Swaps in a minibinder against a bacterial DUF2267 domain-containing protein

The target was a bacterial DUF2267 domain-containing protein.

Target sequence: MSAQDLEVLDHTLQLTHEWINELRDRLDWSSSRETLRLLRVVLAEVRDRIPHTEIAQLSAQMPLLVRGMFFEGWQPAKTPTGDRDAAHFEDAVNARLGRVDDYRGREDIAAVFATLANRISDGELRQVRHALPRSIRAFWPAETVWDD

Starting binder sequence: SSRERVEKVLRFIYEFVIDSDVEDPLELVSEEEFEELVDKLEEAVESGSLAKLVEIFSALRNK

All structures and changes in binding described here came from prediction, and none from measurement.

Ser2→Asp, in the binder's first helix, ranked about the same as the starting design. Serine had only grazed target Leu6, whereas aspartate packed against it and hydrogen-bonded to its backbone. The new negative charge also lay near target Asp5, which may have cancelled any benefit. The starting design remained the incumbent, the best design so far.

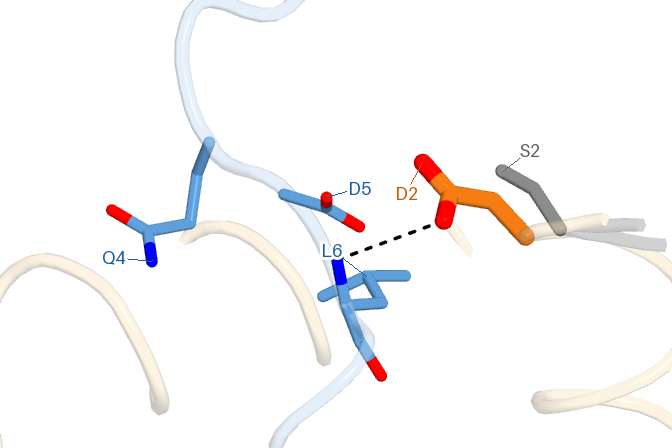
Ser2→Asp beside target Gln4, Asp5 and Leu6, with the old side chain gray, the new one orange and target residues blue. The close-ups each come from a single predicted structure, whose polar contacts are dashed; the description keeps to bonds found in a majority of the models.

Phe16→Thr, further along that helix, ranked far worse. The ring had lain against target His17, Ile20, Ser32, Arg33 and Leu36, while threonine reached only Leu36. Hydrogen bonds from the binder's backbone to target Arg40 also disappeared. In this design, the small side chain apparently could not replace the ring.

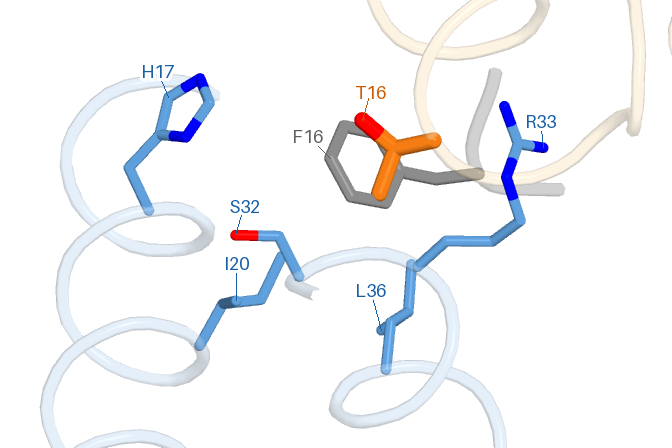
Phe16→Thr with target His17, Ile20, Arg33 and Leu36.

With Glu42→Leu in the second helix, the design was predicted to bind worse. The side chain moved from target Leu6 to Met1, and binder Arg5 lost its packing against target Glu7, Leu9 and Asp10. New hydrophobic contacts elsewhere seemingly did not compensate.

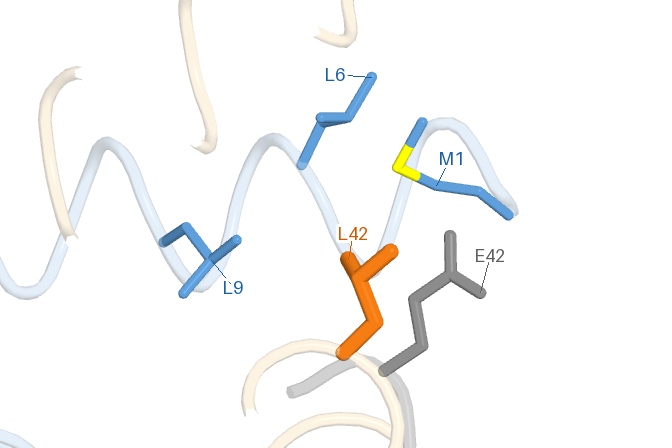
Glu42→Leu near target Met1, Leu6 and Leu9.

Combining Ser2→Asp with Phe16→Thr gave a variant that ranked far worse. Asp2 rested on target Leu6, and Thr16 kept the backbone hydrogen bond to target Arg40, but of the ring's packing partners only Leu36 remained. The result resembled that of Phe16→Thr alone, and the starting design stayed in place.

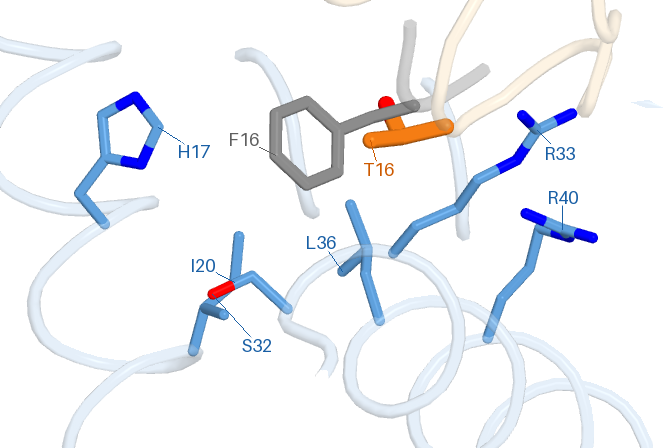
Phe16→Thr in the paired variant, with target His17, Ile20, Arg33, Leu36 and Arg40.

Ser2→Asp together with Tyr14→Val ranked better and became the incumbent. Asp2 again packed against target Leu6, while position 14, in the first helix, had no steady target contact before or after. Binder Phe12 gained target Ile20, and target Leu65 exchanged binder Phe57 for Leu53. Since Asp2 alone had been neutral, Val14 probably mattered, perhaps by altering how the helices settled, though direct contacts did not explain the gain.

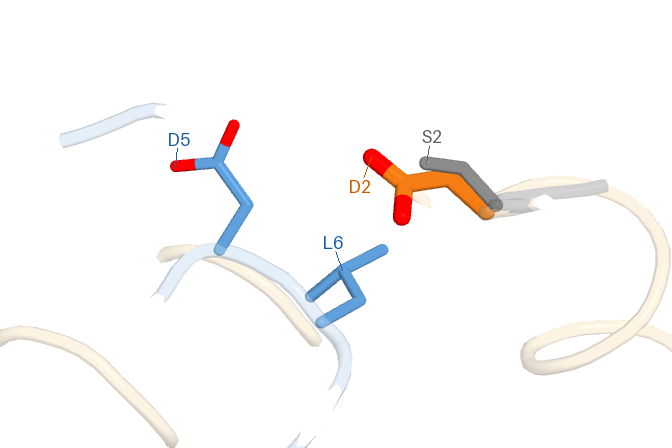
Ser2→Asp next to target Asp5 and Leu6.

Arg5→His, in the first helix of this new incumbent, left the ranking essentially unchanged and was not kept. Arginine had stretched across target Leu6, Glu7, Leu9 and Asp10, forming a salt bridge with Asp10. Histidine retained Leu6 and hydrogen-bonded to Asp10, suggesting that a shorter polar partner could serve.

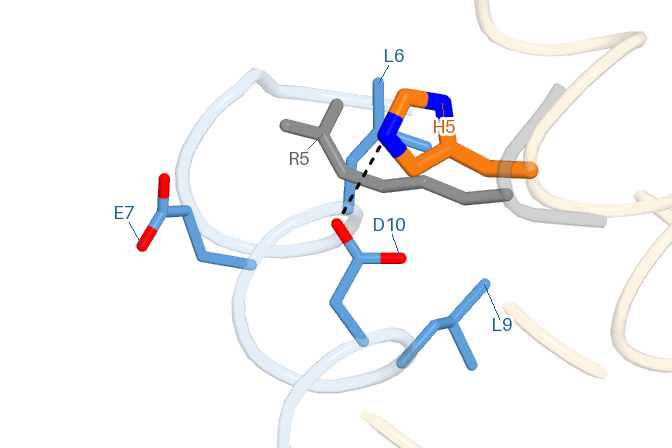
Arg5→His with target Leu6, Glu7, Leu9 and Asp10.

Asp21→Tyr, in the loop after the first helix, was predicted to bind far worse. Aspartate had formed a salt bridge with target Arg33, which a neutral ring cannot do. That loss was a plausible cause, but the variant could not be placed reliably on the target, so its contacts were unknown.

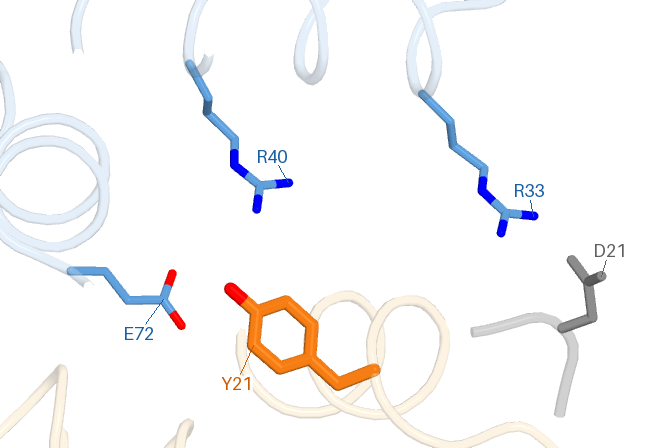
Asp21→Tyr laid onto the earlier design's pose, with target Arg33, Arg40 and Glu72.

Phe16→Thr, now made alongside Asp2 and Val14, ranked better and was carried forward. Threonine again kept only target Leu36 from the ring's patch. Binder Val6, Lys8 and Ile13 gained packing against target Leu9, Leu13 and Leu65 respectively, although Lys8 lost its salt bridge to target Asp10. This sequence differed from the earlier Asp2 and Thr16 variant only at position 14, so the swap's value appeared to depend on Val14, possibly through a different seating of the first helix.

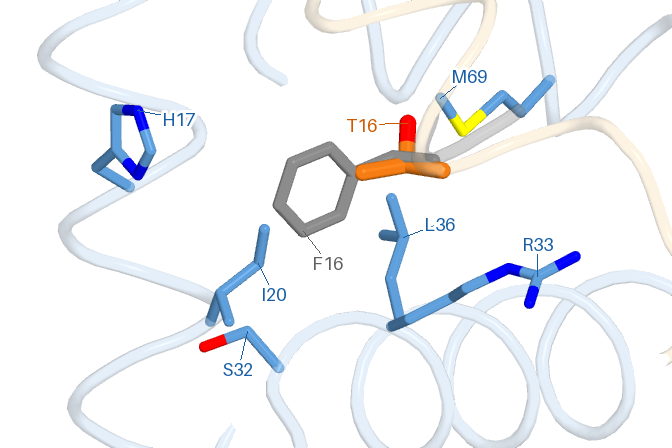
Phe16→Thr among target His17, Ile20, Arg33, Leu36 and Met69.

The second-helix swap Val45→Asp ranked far worse. Valine had nestled against target Met1, Asp5 and Leu9, and the variant yielded no trustworthy bound arrangement. A carboxylate probably fitted poorly between hydrophobic side chains and another acid.

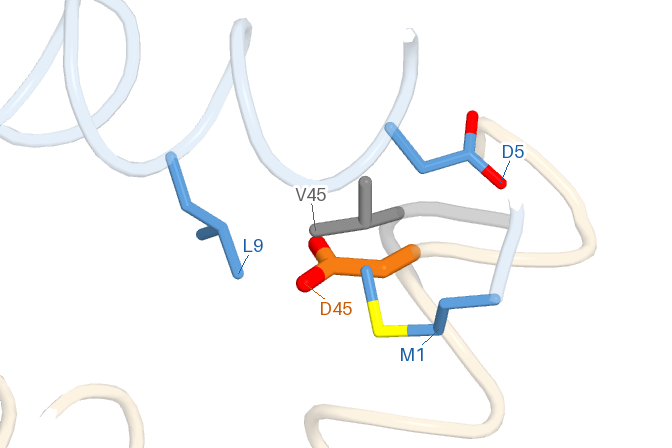
Val45→Asp laid onto the earlier design's pose, with target Met1, Asp5 and Leu9.

Val17→Gln, at the end of the first helix, was predicted to bind better and joined the incumbent. Valine had scarcely reached target Met69, whereas the longer glutamine packed against it. Binder Phe12 also gained target Leu36, binder Leu53 gained target Gly68, and the backbone of binder Asp19 hydrogen-bonded to target Arg37. The extra reach may have helped the surrounding interface close up.

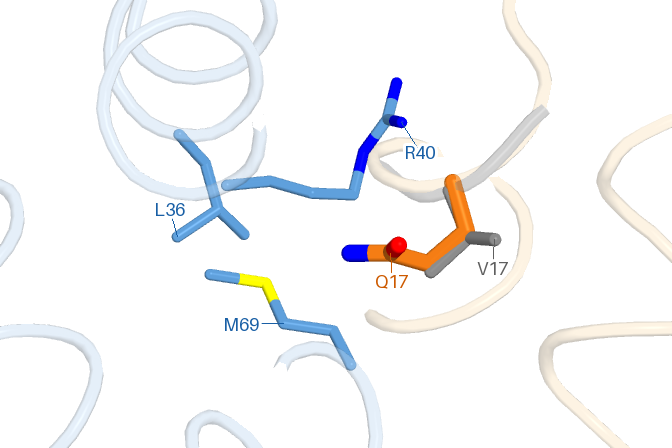
Val17→Gln near target Leu36, Arg40 and Met69.

A variant carrying Phe12→Tyr in the first helix and Val54→Leu in the third ranked far worse. Tyrosine kept target Leu13, Thr16, His17 and Leu65 but lost Ile20 and Leu36. Leucine touched target Gly68, Phe71 and Glu72 as valine had, while nearby binder Leu50 and Leu53 lost target Arg67 and Gly68 respectively. A hydroxyl in a largely hydrophobic pocket or extra bulk at position 54 could have been responsible, but neither swap was tested alone.

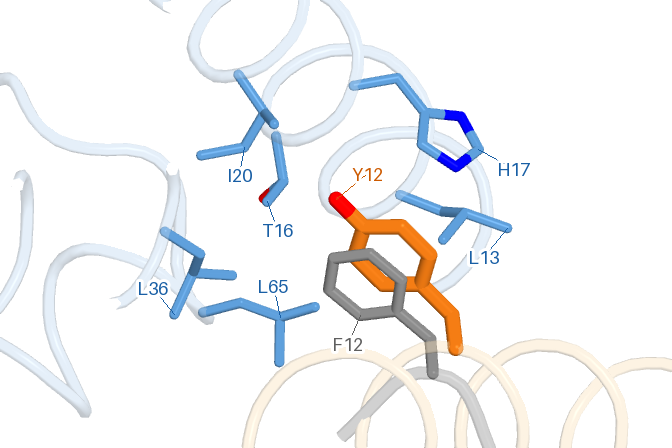
Phe12→Tyr with target Leu13, Thr16, His17, Ile20, Leu36 and Leu65.

Glu46→Leu, in the second helix, ranked level with the incumbent and was set aside. Glutamate had packed against target Met1 and hydrogen-bonded to its backbone, while leucine turned to target Leu6. Neighbouring binder residues lost contacts as binder Arg5 regained some, which looked like an even trade.

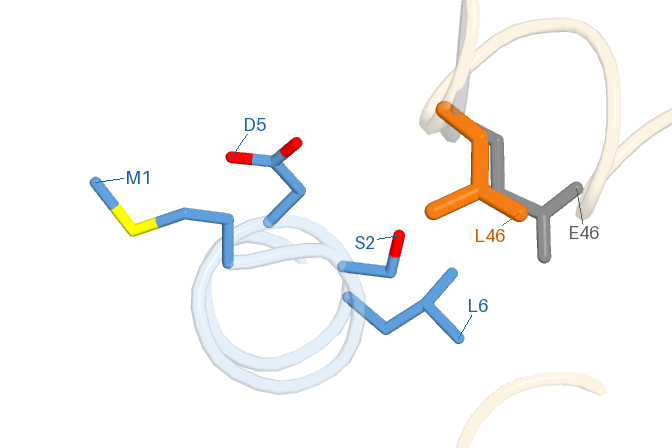
Glu46→Leu beside target Met1, Ser2, Asp5 and Leu6.

The third-helix pair Phe57→Tyr and Arg61→Gln was predicted to bind worse. Tyrosine preserved the ring's packing against target Leu65, Gly68, Met69 and Glu72 and added a hydrogen bond to the Leu65 backbone. Glutamine removed a positive charge near target Arg40, but gave up the salt bridge to target Glu72 and only brushed either residue. Losing that bridge may have outweighed the gains, although the swaps were not separated.

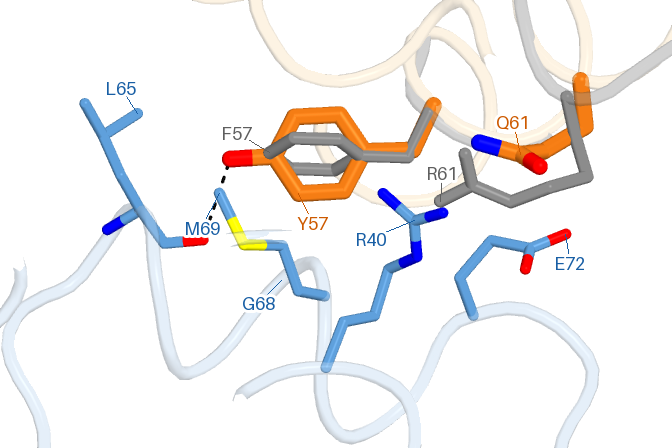
Phe57→Tyr and Arg61→Gln with target Arg40, Leu65, Gly68, Met69 and Glu72.

Thr16→Tyr made no real difference to the ranking, so threonine stayed. The ring kept target Leu36 and recovered Ile20, Ser32 and Arg33, and its backbone bonded to target Arg40. Meanwhile binder Gln17 left target Met69 for a hydrogen bond to Glu72. Broader contact at this position thus brought no predicted advantage.

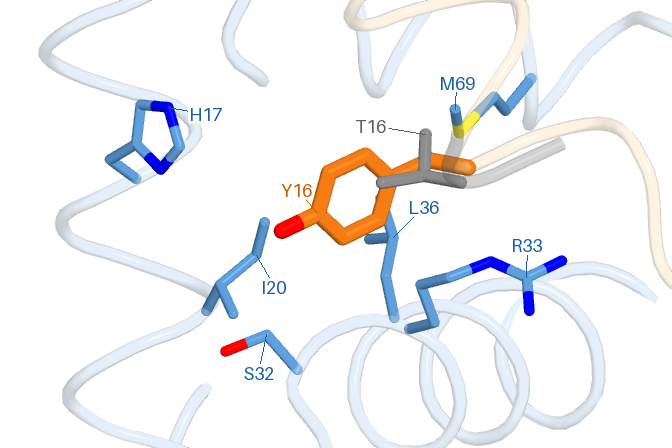
Thr16→Tyr among target Ile20, Ser32, Arg33, Leu36 and Met69.

Glu42→Gln was predicted to bind about as well as the incumbent and was not adopted. Both side chains lay against target Met1, suggesting that the charge was dispensable when size and polarity were preserved.

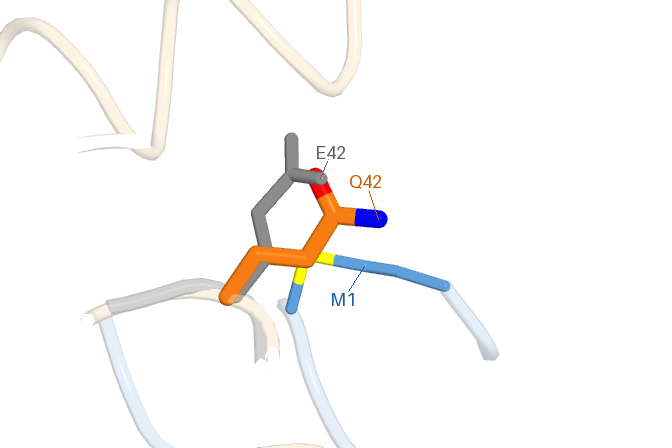
Glu42→Gln beside target Met1.

Reversing a first-helix charge with Lys8→Glu left the ranking much the same, and lysine was retained. Contact with target Leu13 became marginal. Lysine had already lost its salt bridge to target Asp10, which may explain why its charge mattered little.

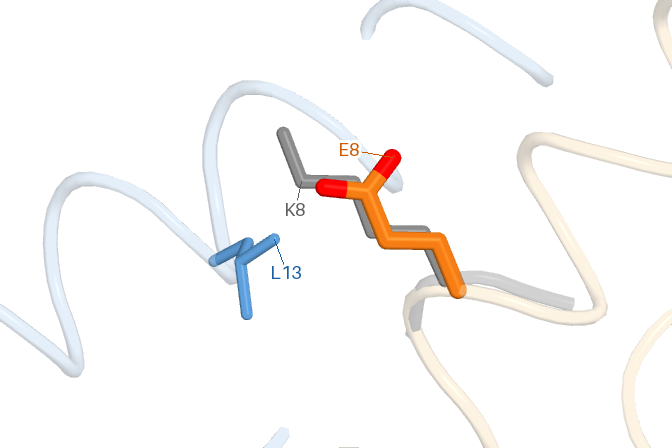
Lys8→Glu next to target Leu13.

Val54→Arg ranked far worse. Valine had fitted against target Gly68, Phe71 and Glu72, whereas arginine kept only Phe71 and reached out to hydrogen-bond to the backbone of target Trp74. Binder Val9 and Ile13 both lost target Leu65. The long, charged side chain probably disturbed a close fit between helices.

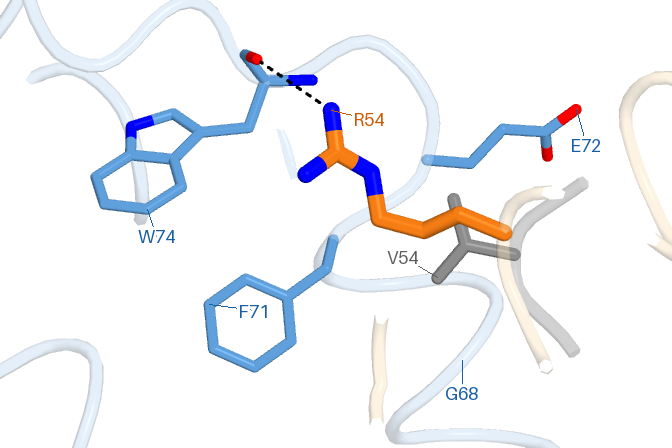
Val54→Arg with target Gly68, Phe71, Glu72 and Trp74.

Gln17→Tyr with the loop swap Ser20→Asp was predicted to bind far worse. Tyrosine left target Met69 to pack against Arg40 and Glu72, hydrogen-bonding to the latter. Asp20 kept the backbone bond to target Arg33 and added a bond to target Ser31, but sat near the like-charged Glu34. Binder Phe12 also lost target Leu13 and His17. Repulsion or a displaced Phe12 could account for the result, and neither swap could be singled out.

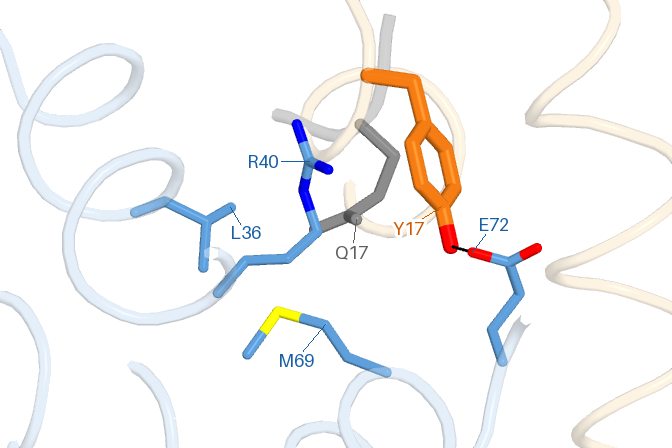
Gln17→Tyr near target Leu36, Arg40, Met69 and Glu72.

The best design overall carried Ser2→Asp, Tyr14→Val, Phe16→Thr and Val17→Gln. It ranked far better than the start, and its interface was predicted with confidence.

Final binder sequence: SDRERVEKVLRFIVETQIDSDVEDPLELVSEEEFEELVDKLEEAVESGSLAKLVEIFSALRNK

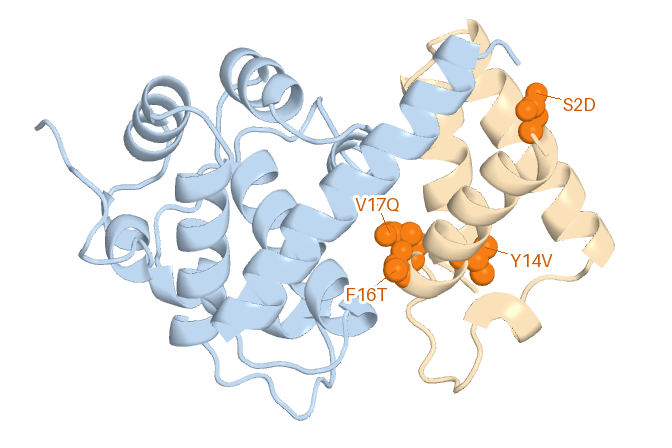
The whole final complex, with the target pale blue, the binder pale orange and side chains that differ from the start as orange spheres.

Against this target, the predictions favored a hydrophobic centre with charged partners at its edge. Binder Phe12 filled the patch around target Leu13, Ile20, Leu36 and Leu65, while binder Phe57 and the compact Val54 covered the helix around target Gly68. Binder Val45 supplied a small nonpolar contact near target Met1 and Leu9. At the edge, the binder's acidic loop met target Arg33, Arg37 and Arg40 through backbone hydrogen bonds and Asp19 salt bridges, and binder Arg61 paired with target Glu72.

The predictions also favored glutamine at binder position 17, reaching target Met69, and keeping binder Asp21. Position 16 preferred phenylalanine to threonine alongside Tyr14, but accepted threonine or tyrosine in designs with Val14. Binder positions 5, 8 and 46 tolerated the swaps tried, and position 42 accepted glutamine, though leucine ranked worse in the starting design. The changes to avoid were an acid at 45, a long charged side chain at 54 and tyrosine at 21, along with the pairs Tyr12 with Leu54, Tyr57 with Gln61, and Tyr17 with Asp20.